# Residue replacements in a nanobody against a GCN5-related N-acetyltransferase

The target was a GCN5-related N-acetyltransferase from Desulforamulus.

Target sequence: MIIRRALQKESLQLSALALRSKKFWGYNNDFIERCCQELVLSPEYIATSQVYVLKNEQIWGFYGMSGKDSEASLDYLFIEPSKINHGYGRSLWLHAVKKATELGFNSILIDSDPNAKGFYLAMGAKQIGEVSSGSIPGRLLPLFCYTIDRFTV

Starting nanobody, numbered sequentially along the chain: QVQLVESGGGLVQAGGSLRLSCAASGYTGSILVMGWFRQAPGKEREGVAAMILYTGRTLYADSVKGRFTISRDKGKNTVYLQMDSLKPEDTATYYCAALFRDDDGEATEQWGQGTQVTVSS

All structures and outcomes described here were predicted by computation, and none was measured in the laboratory.

## 1. Position 54

The first design replaced Y with R at position 54 in the binder's CDR2, where the ring had rested against target R34. The modelled interface improved, and this design became the parent, the best so far and the basis for further replacements. R54 lay near the equally positive target R34, so its contacts did not explain the gain.

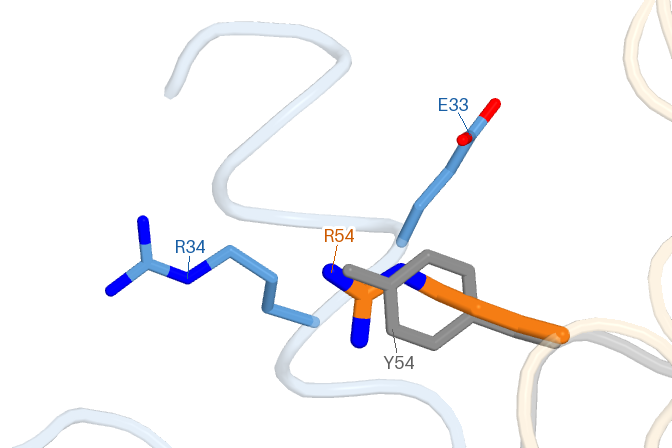
Y to R at position 54 near target E33 and R34, with the old side chain gray, the new one orange and target residues blue. In every panel, a dashed line is a polar contact in that particular model; the discussion ignores those that don't recur across predictions.

## 2. Position 105

G to N at position 105 added a side chain in CDR3, where glycine had grazed target K23 and N29. This was predicted to diminish binding, so G105 stayed. Although N105 settled against target N29, the loop may have needed glycine's backbone freedom.

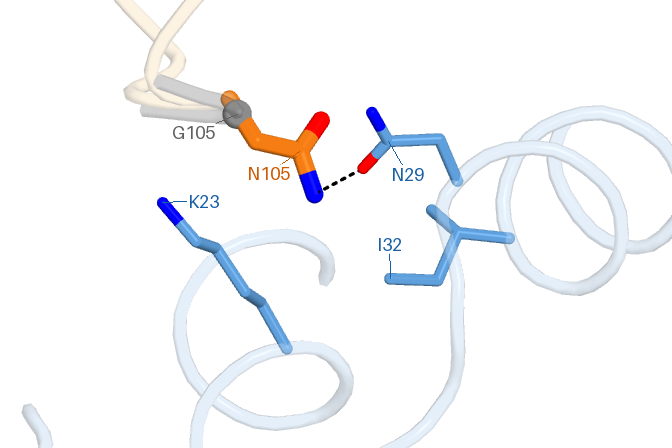
G to N at position 105, with target K23, N29 and I32.

## 3. Position 101

R to G at position 101 removed a CDR3 side chain that had touched target N29 and I32, hydrogen-bonded to N29 and formed a salt bridge with E33. The modelled interface deteriorated sharply, and the parent was retained. G101 made no consistent contact, and binder E106 lost its salt bridge to target K23, suggesting a wider loosening of the loop.

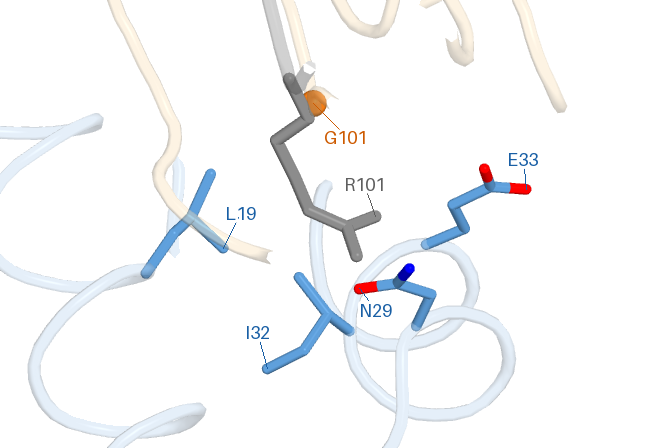
R to G at position 101, with target L19, N29, I32 and E33.

## 4. Positions 30 and 57

This design combined S to T at position 30 in CDR1 with R to K at position 57 in CDR2. The old residues had only brushed target E33 and Q37, respectively. Together the replacements were predicted to boost binding, and both entered the parent.

T30 remained marginal, while K57 lay against target Q37. Binder R54 gained a salt bridge to target E33, and binder R101 lost a hydrogen bond to target N29. Closer CDR2 contact may have helped, but neither replacement could be credited alone.

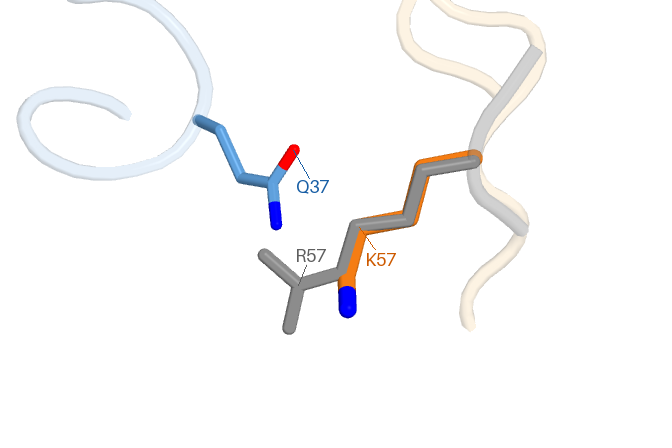
R to K at position 57, with target Q37.

## 5. Position 52

I to A at position 52 shortened a CDR2 side chain that had leaned on target Q37. The replacement was predicted to be harmful and was dropped. A52 scarcely reached Q37, and binder L32 and R54 lost their packing against target E33. Bulk here probably supported the neighbouring contacts too.

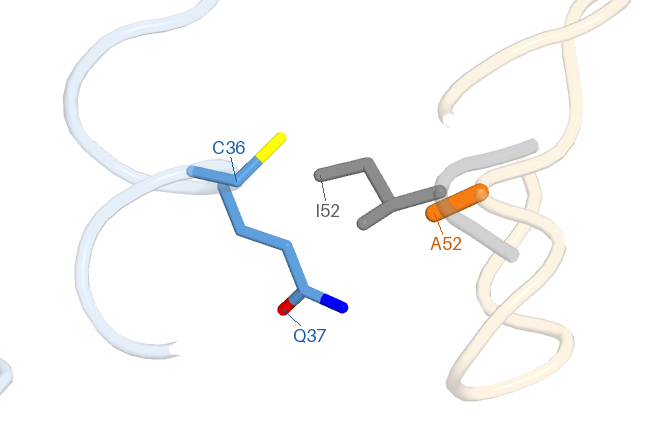
I to A at position 52, with target C36 and Q37.

## 6. Position 52

I to F at position 52 put an aromatic ring at the same contact with target Q37. The modelled interface improved, and F52 was carried forward. The ring reached target C36, Q37 and V40, while binder T55 gained a hydrogen bond to Q37. Phenylalanine likely covered this partly nonpolar patch more fully.

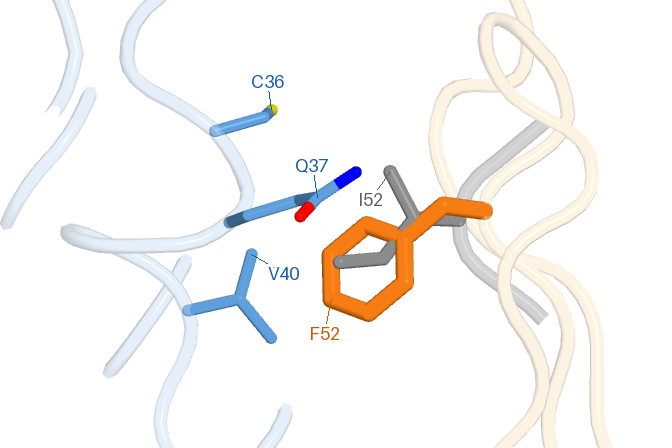
I to F at position 52, with target C36, Q37 and V40.

## 7. Position 32

In CDR1, L to F at position 32 enlarged a residue seated against target E33 and C36. Predicted binding was about the same, so L32 remained. F32 kept both contacts and added target L19. Binder T30 gained a hydrogen bond to target E33, and binder T55 and E106 gained packing against target Q37 and R20, respectively. The extra contacts brought no evident advantage.

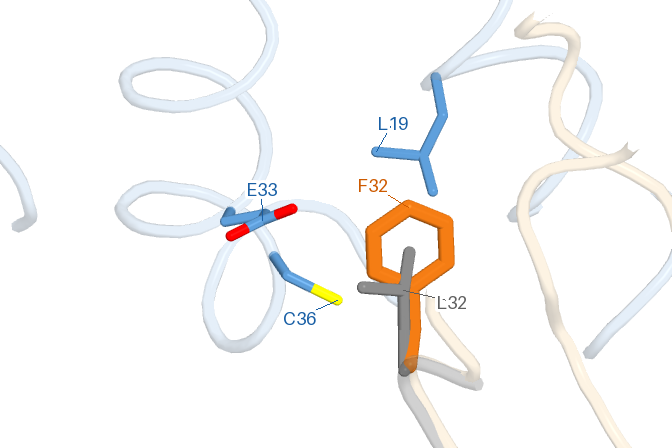
L to F at position 32, with target L19, E33 and C36.

## 8. Position 104

D to V at position 104 removed a negative charge from CDR3, at a residue that had just skimmed target K23. The replacement was predicted to be harmless but no help, and the parent stood. V104 was similarly peripheral, suggesting that the charge had contributed little.

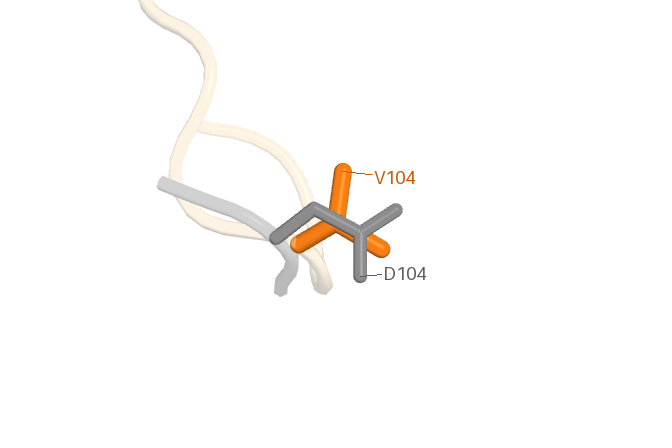
D to V at position 104, with no target residue near enough to draw.

## 9. Position 104

D to Y at position 104 placed a large ring at that same faint contact with target K23. The modelled interface held roughly steady, and D104 was kept. Y104 hardly reached K23. Binder E106 lost its salt bridge to that lysine, which suggested that the bridge was dispensable.

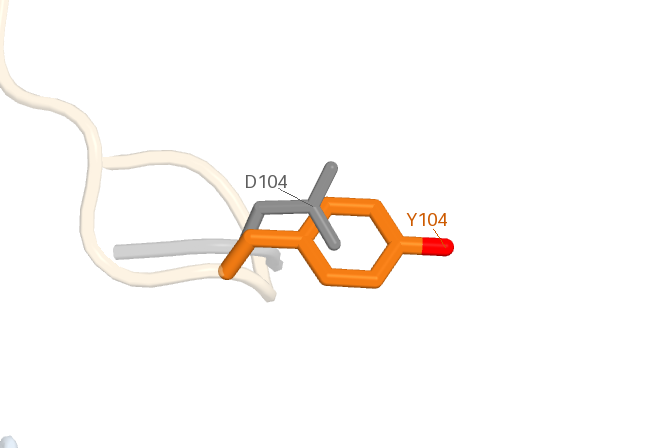
D to Y at position 104, with no target residue within drawing range.

## 10. Position 99

L to V at position 99 trimmed a CDR3 side chain nestled against the target's helical residues S15, A16 and L19. This was predicted to diminish binding and was not adopted. V99 contacted target L12 instead, and binder F37 also gained contact with L12. Valine was probably too short to fill leucine's place on the helix.

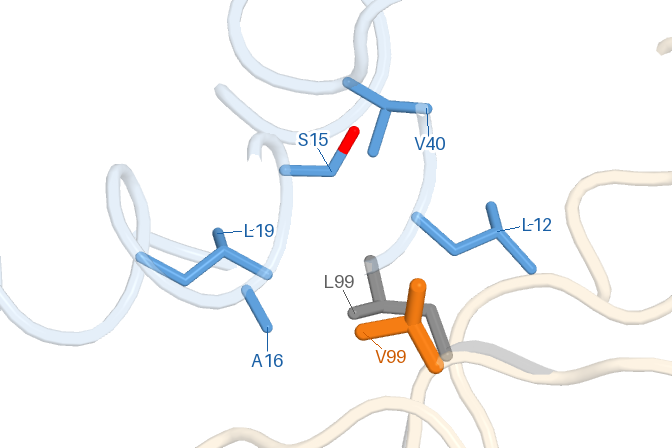
L to V at position 99, with target L12, S15, A16, L19 and V40.

## 11. Position 101

Next came R to L at position 101. In the parent, arginine had touched target N29, hydrogen-bonded to its backbone and formed a salt bridge with E33. The predicted effect was neutral, and R101 stayed.

L101 rested against target N29 and I32. Binder D102 gained a backbone hydrogen bond to N29, while binder T55 and E106 gained packing against target Q37 and R20. Set beside the glycine result, this suggested that a substantial side chain mattered more than its charge.

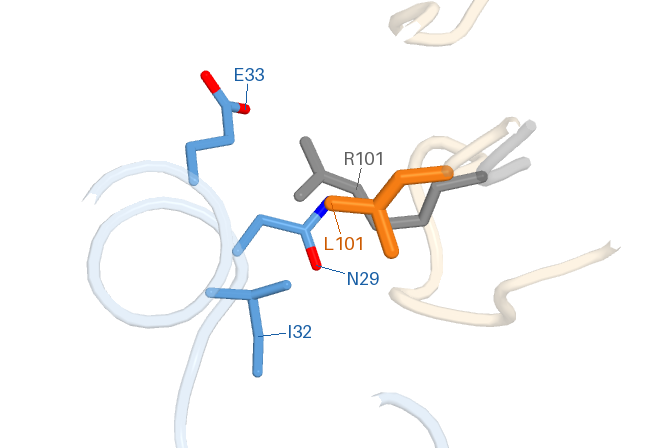
R to L at position 101, with target N29, I32 and E33.

## 12. Position 99

L to W at position 99 introduced a double ring where leucine had met target S15, A16 and L19. The replacement was predicted to be very harmful and was discarded. No reliable binding arrangement emerged, so new contacts could not be assigned. Tryptophan was plausibly too large for the space against the helix.

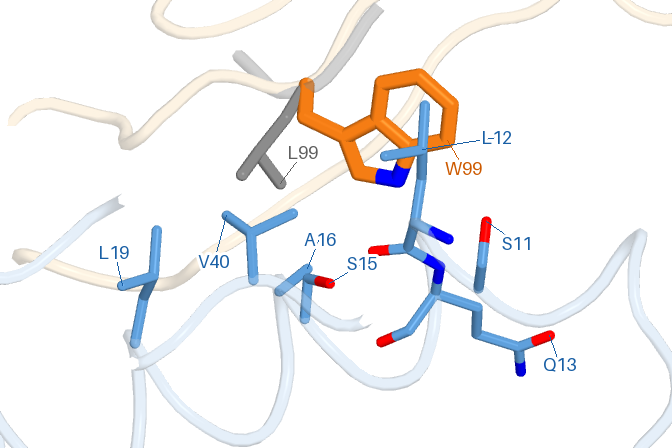
L to W at position 99, overlaid on the parent's pose, with target residues including S15, A16 and L19.

## 13. Positions 99 and 109

This design paired L to F at position 99 with E to A at position 109, both in CDR3. L99 had contacted target S15, A16 and L19, and E109 had lain against target L12 and Q13. Predicted binding fell steeply, leaving the parent in place. The binder could not be positioned with confidence. Crowding at 99, lost packing at 109 or both could have been responsible.

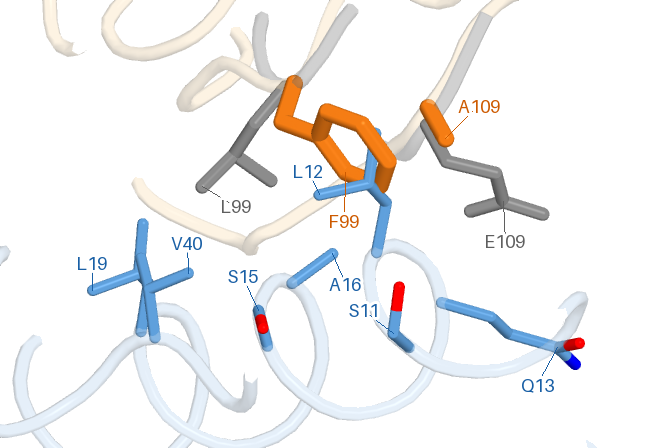
L to F at position 99 and E to A at position 109, overlaid on the parent's pose, with target residues including L12, Q13, S15, A16 and L19.

## 14. Position 104

D to E at position 104 lengthened the acidic residue on the fringe of target K23. The modelled interface neither improved nor deteriorated appreciably, and the parent was unchanged. E104 made a backbone hydrogen bond to K23, an interaction unlikely to require a particular side chain.

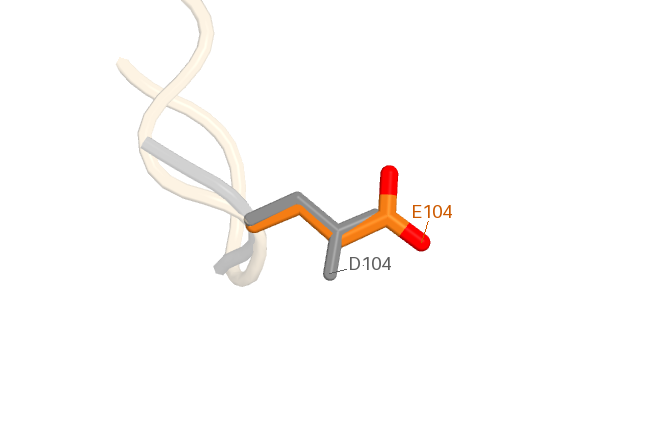
D to E at position 104, with no target residue close enough to show.

## 15. Position 52

F to T at position 52 exchanged the ring covering target C36, Q37 and V40 for a small polar group. The modelled interface deteriorated, so F52 was retained. T52 hydrogen-bonded to Q37 and binder V33 gained contact with V40, but these apparently could not make up for the ring's broad packing.

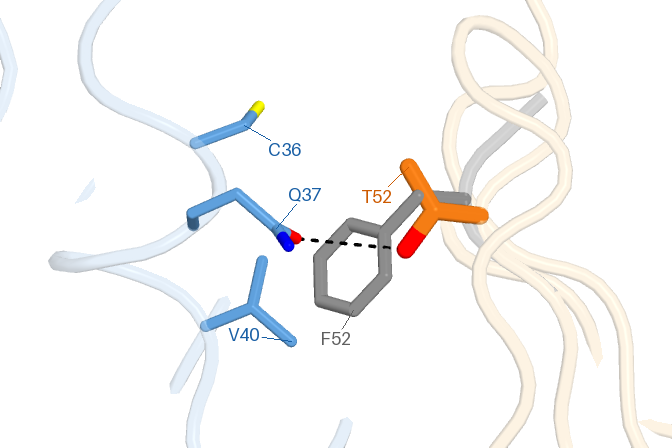
F to T at position 52, with target C36, Q37 and V40.

## 16. Position 54

R to N at position 54 removed an arginine that had lain against target E33 in a salt bridge, close to target R34. Little change in binding was predicted, and R54 stayed. N54 only grazed E33. Losing the attraction to E33 may have been offset by relief of repulsion from R34.

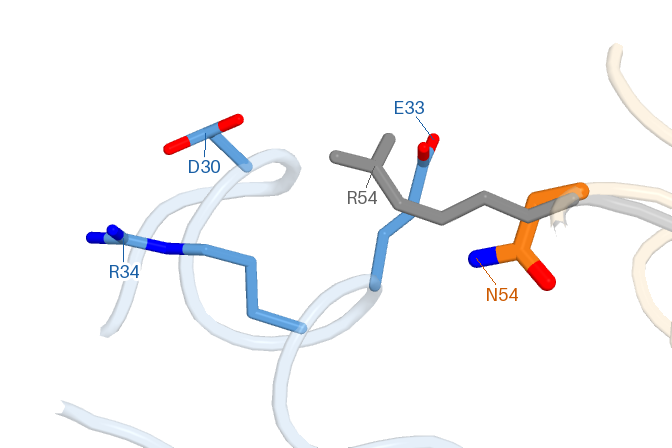
R to N at position 54, with target D30, E33 and R34.

## 17. Position 103

D to E at position 103 extended a CDR3 residue with no persistent target contact. The replacement was predicted to make essentially no difference and was not kept. E103 found no stable partner either, which probably explained the indifference.

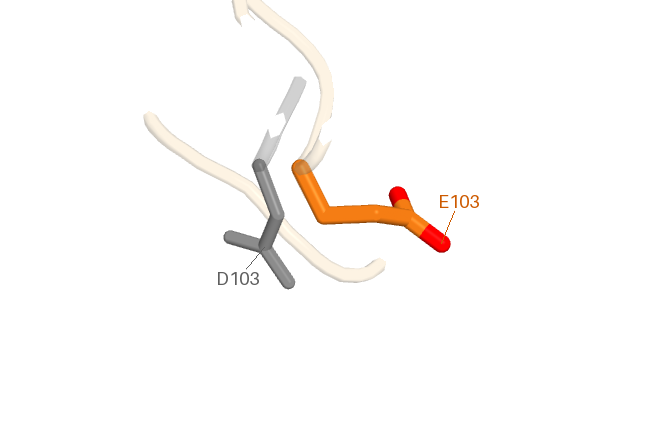
D to E at position 103, with no target residue near enough to appear.

## What the predictions favor

The best design overall was design 6, predicted to bind far better than the start. It carried S to T at position 30, I to F at position 52, Y to R at position 54 and R to K at position 57.

Final sequence: QVQLVESGGGLVQAGGSLRLSCAASGYTGTILVMGWFRQAPGKEREGVAAMFLRTGKTLYADSVKGRFTISRDKGKNTVYLQMDSLKPEDTATYYCAALFRDDDGEATEQWGQGTQVTVSS

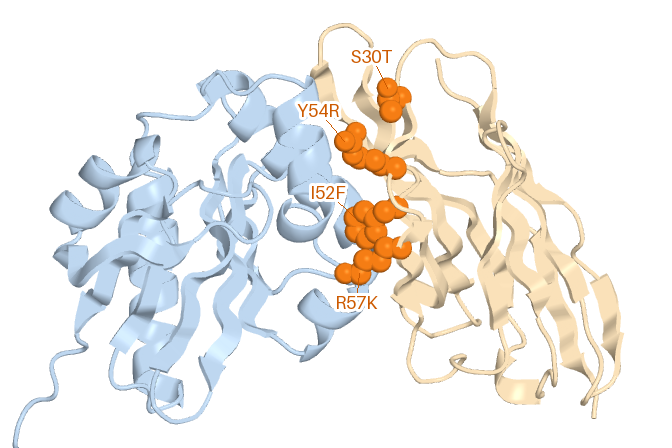
The final complex, with the target pale blue, the binder pale orange and side chains that differ from the start as orange spheres.

The predictions favored well-fitted side chains at three binder positions. Position 52 did best with phenylalanine across target C36, Q37 and V40. Position 99 preferred leucine against target S15, A16 and L19. Position 101 needed some bulk beside target N29, supplied by either arginine or leucine.

Other binder positions were more permissive: 54 accepted R or N, 32 accepted L or F, and 103 and 104 tolerated every replacement tried. Framework residues F37, R45 and G47 and the CDR3 residue A107 also contacted the target, but their preferences were untested.

The predictions argued against small residues at 52, glycine at 101, asparagine in place of G105, and either shrinking or greatly enlarging L99. Overall, they favored matching side-chain size to the target's surface over simply adding contacts.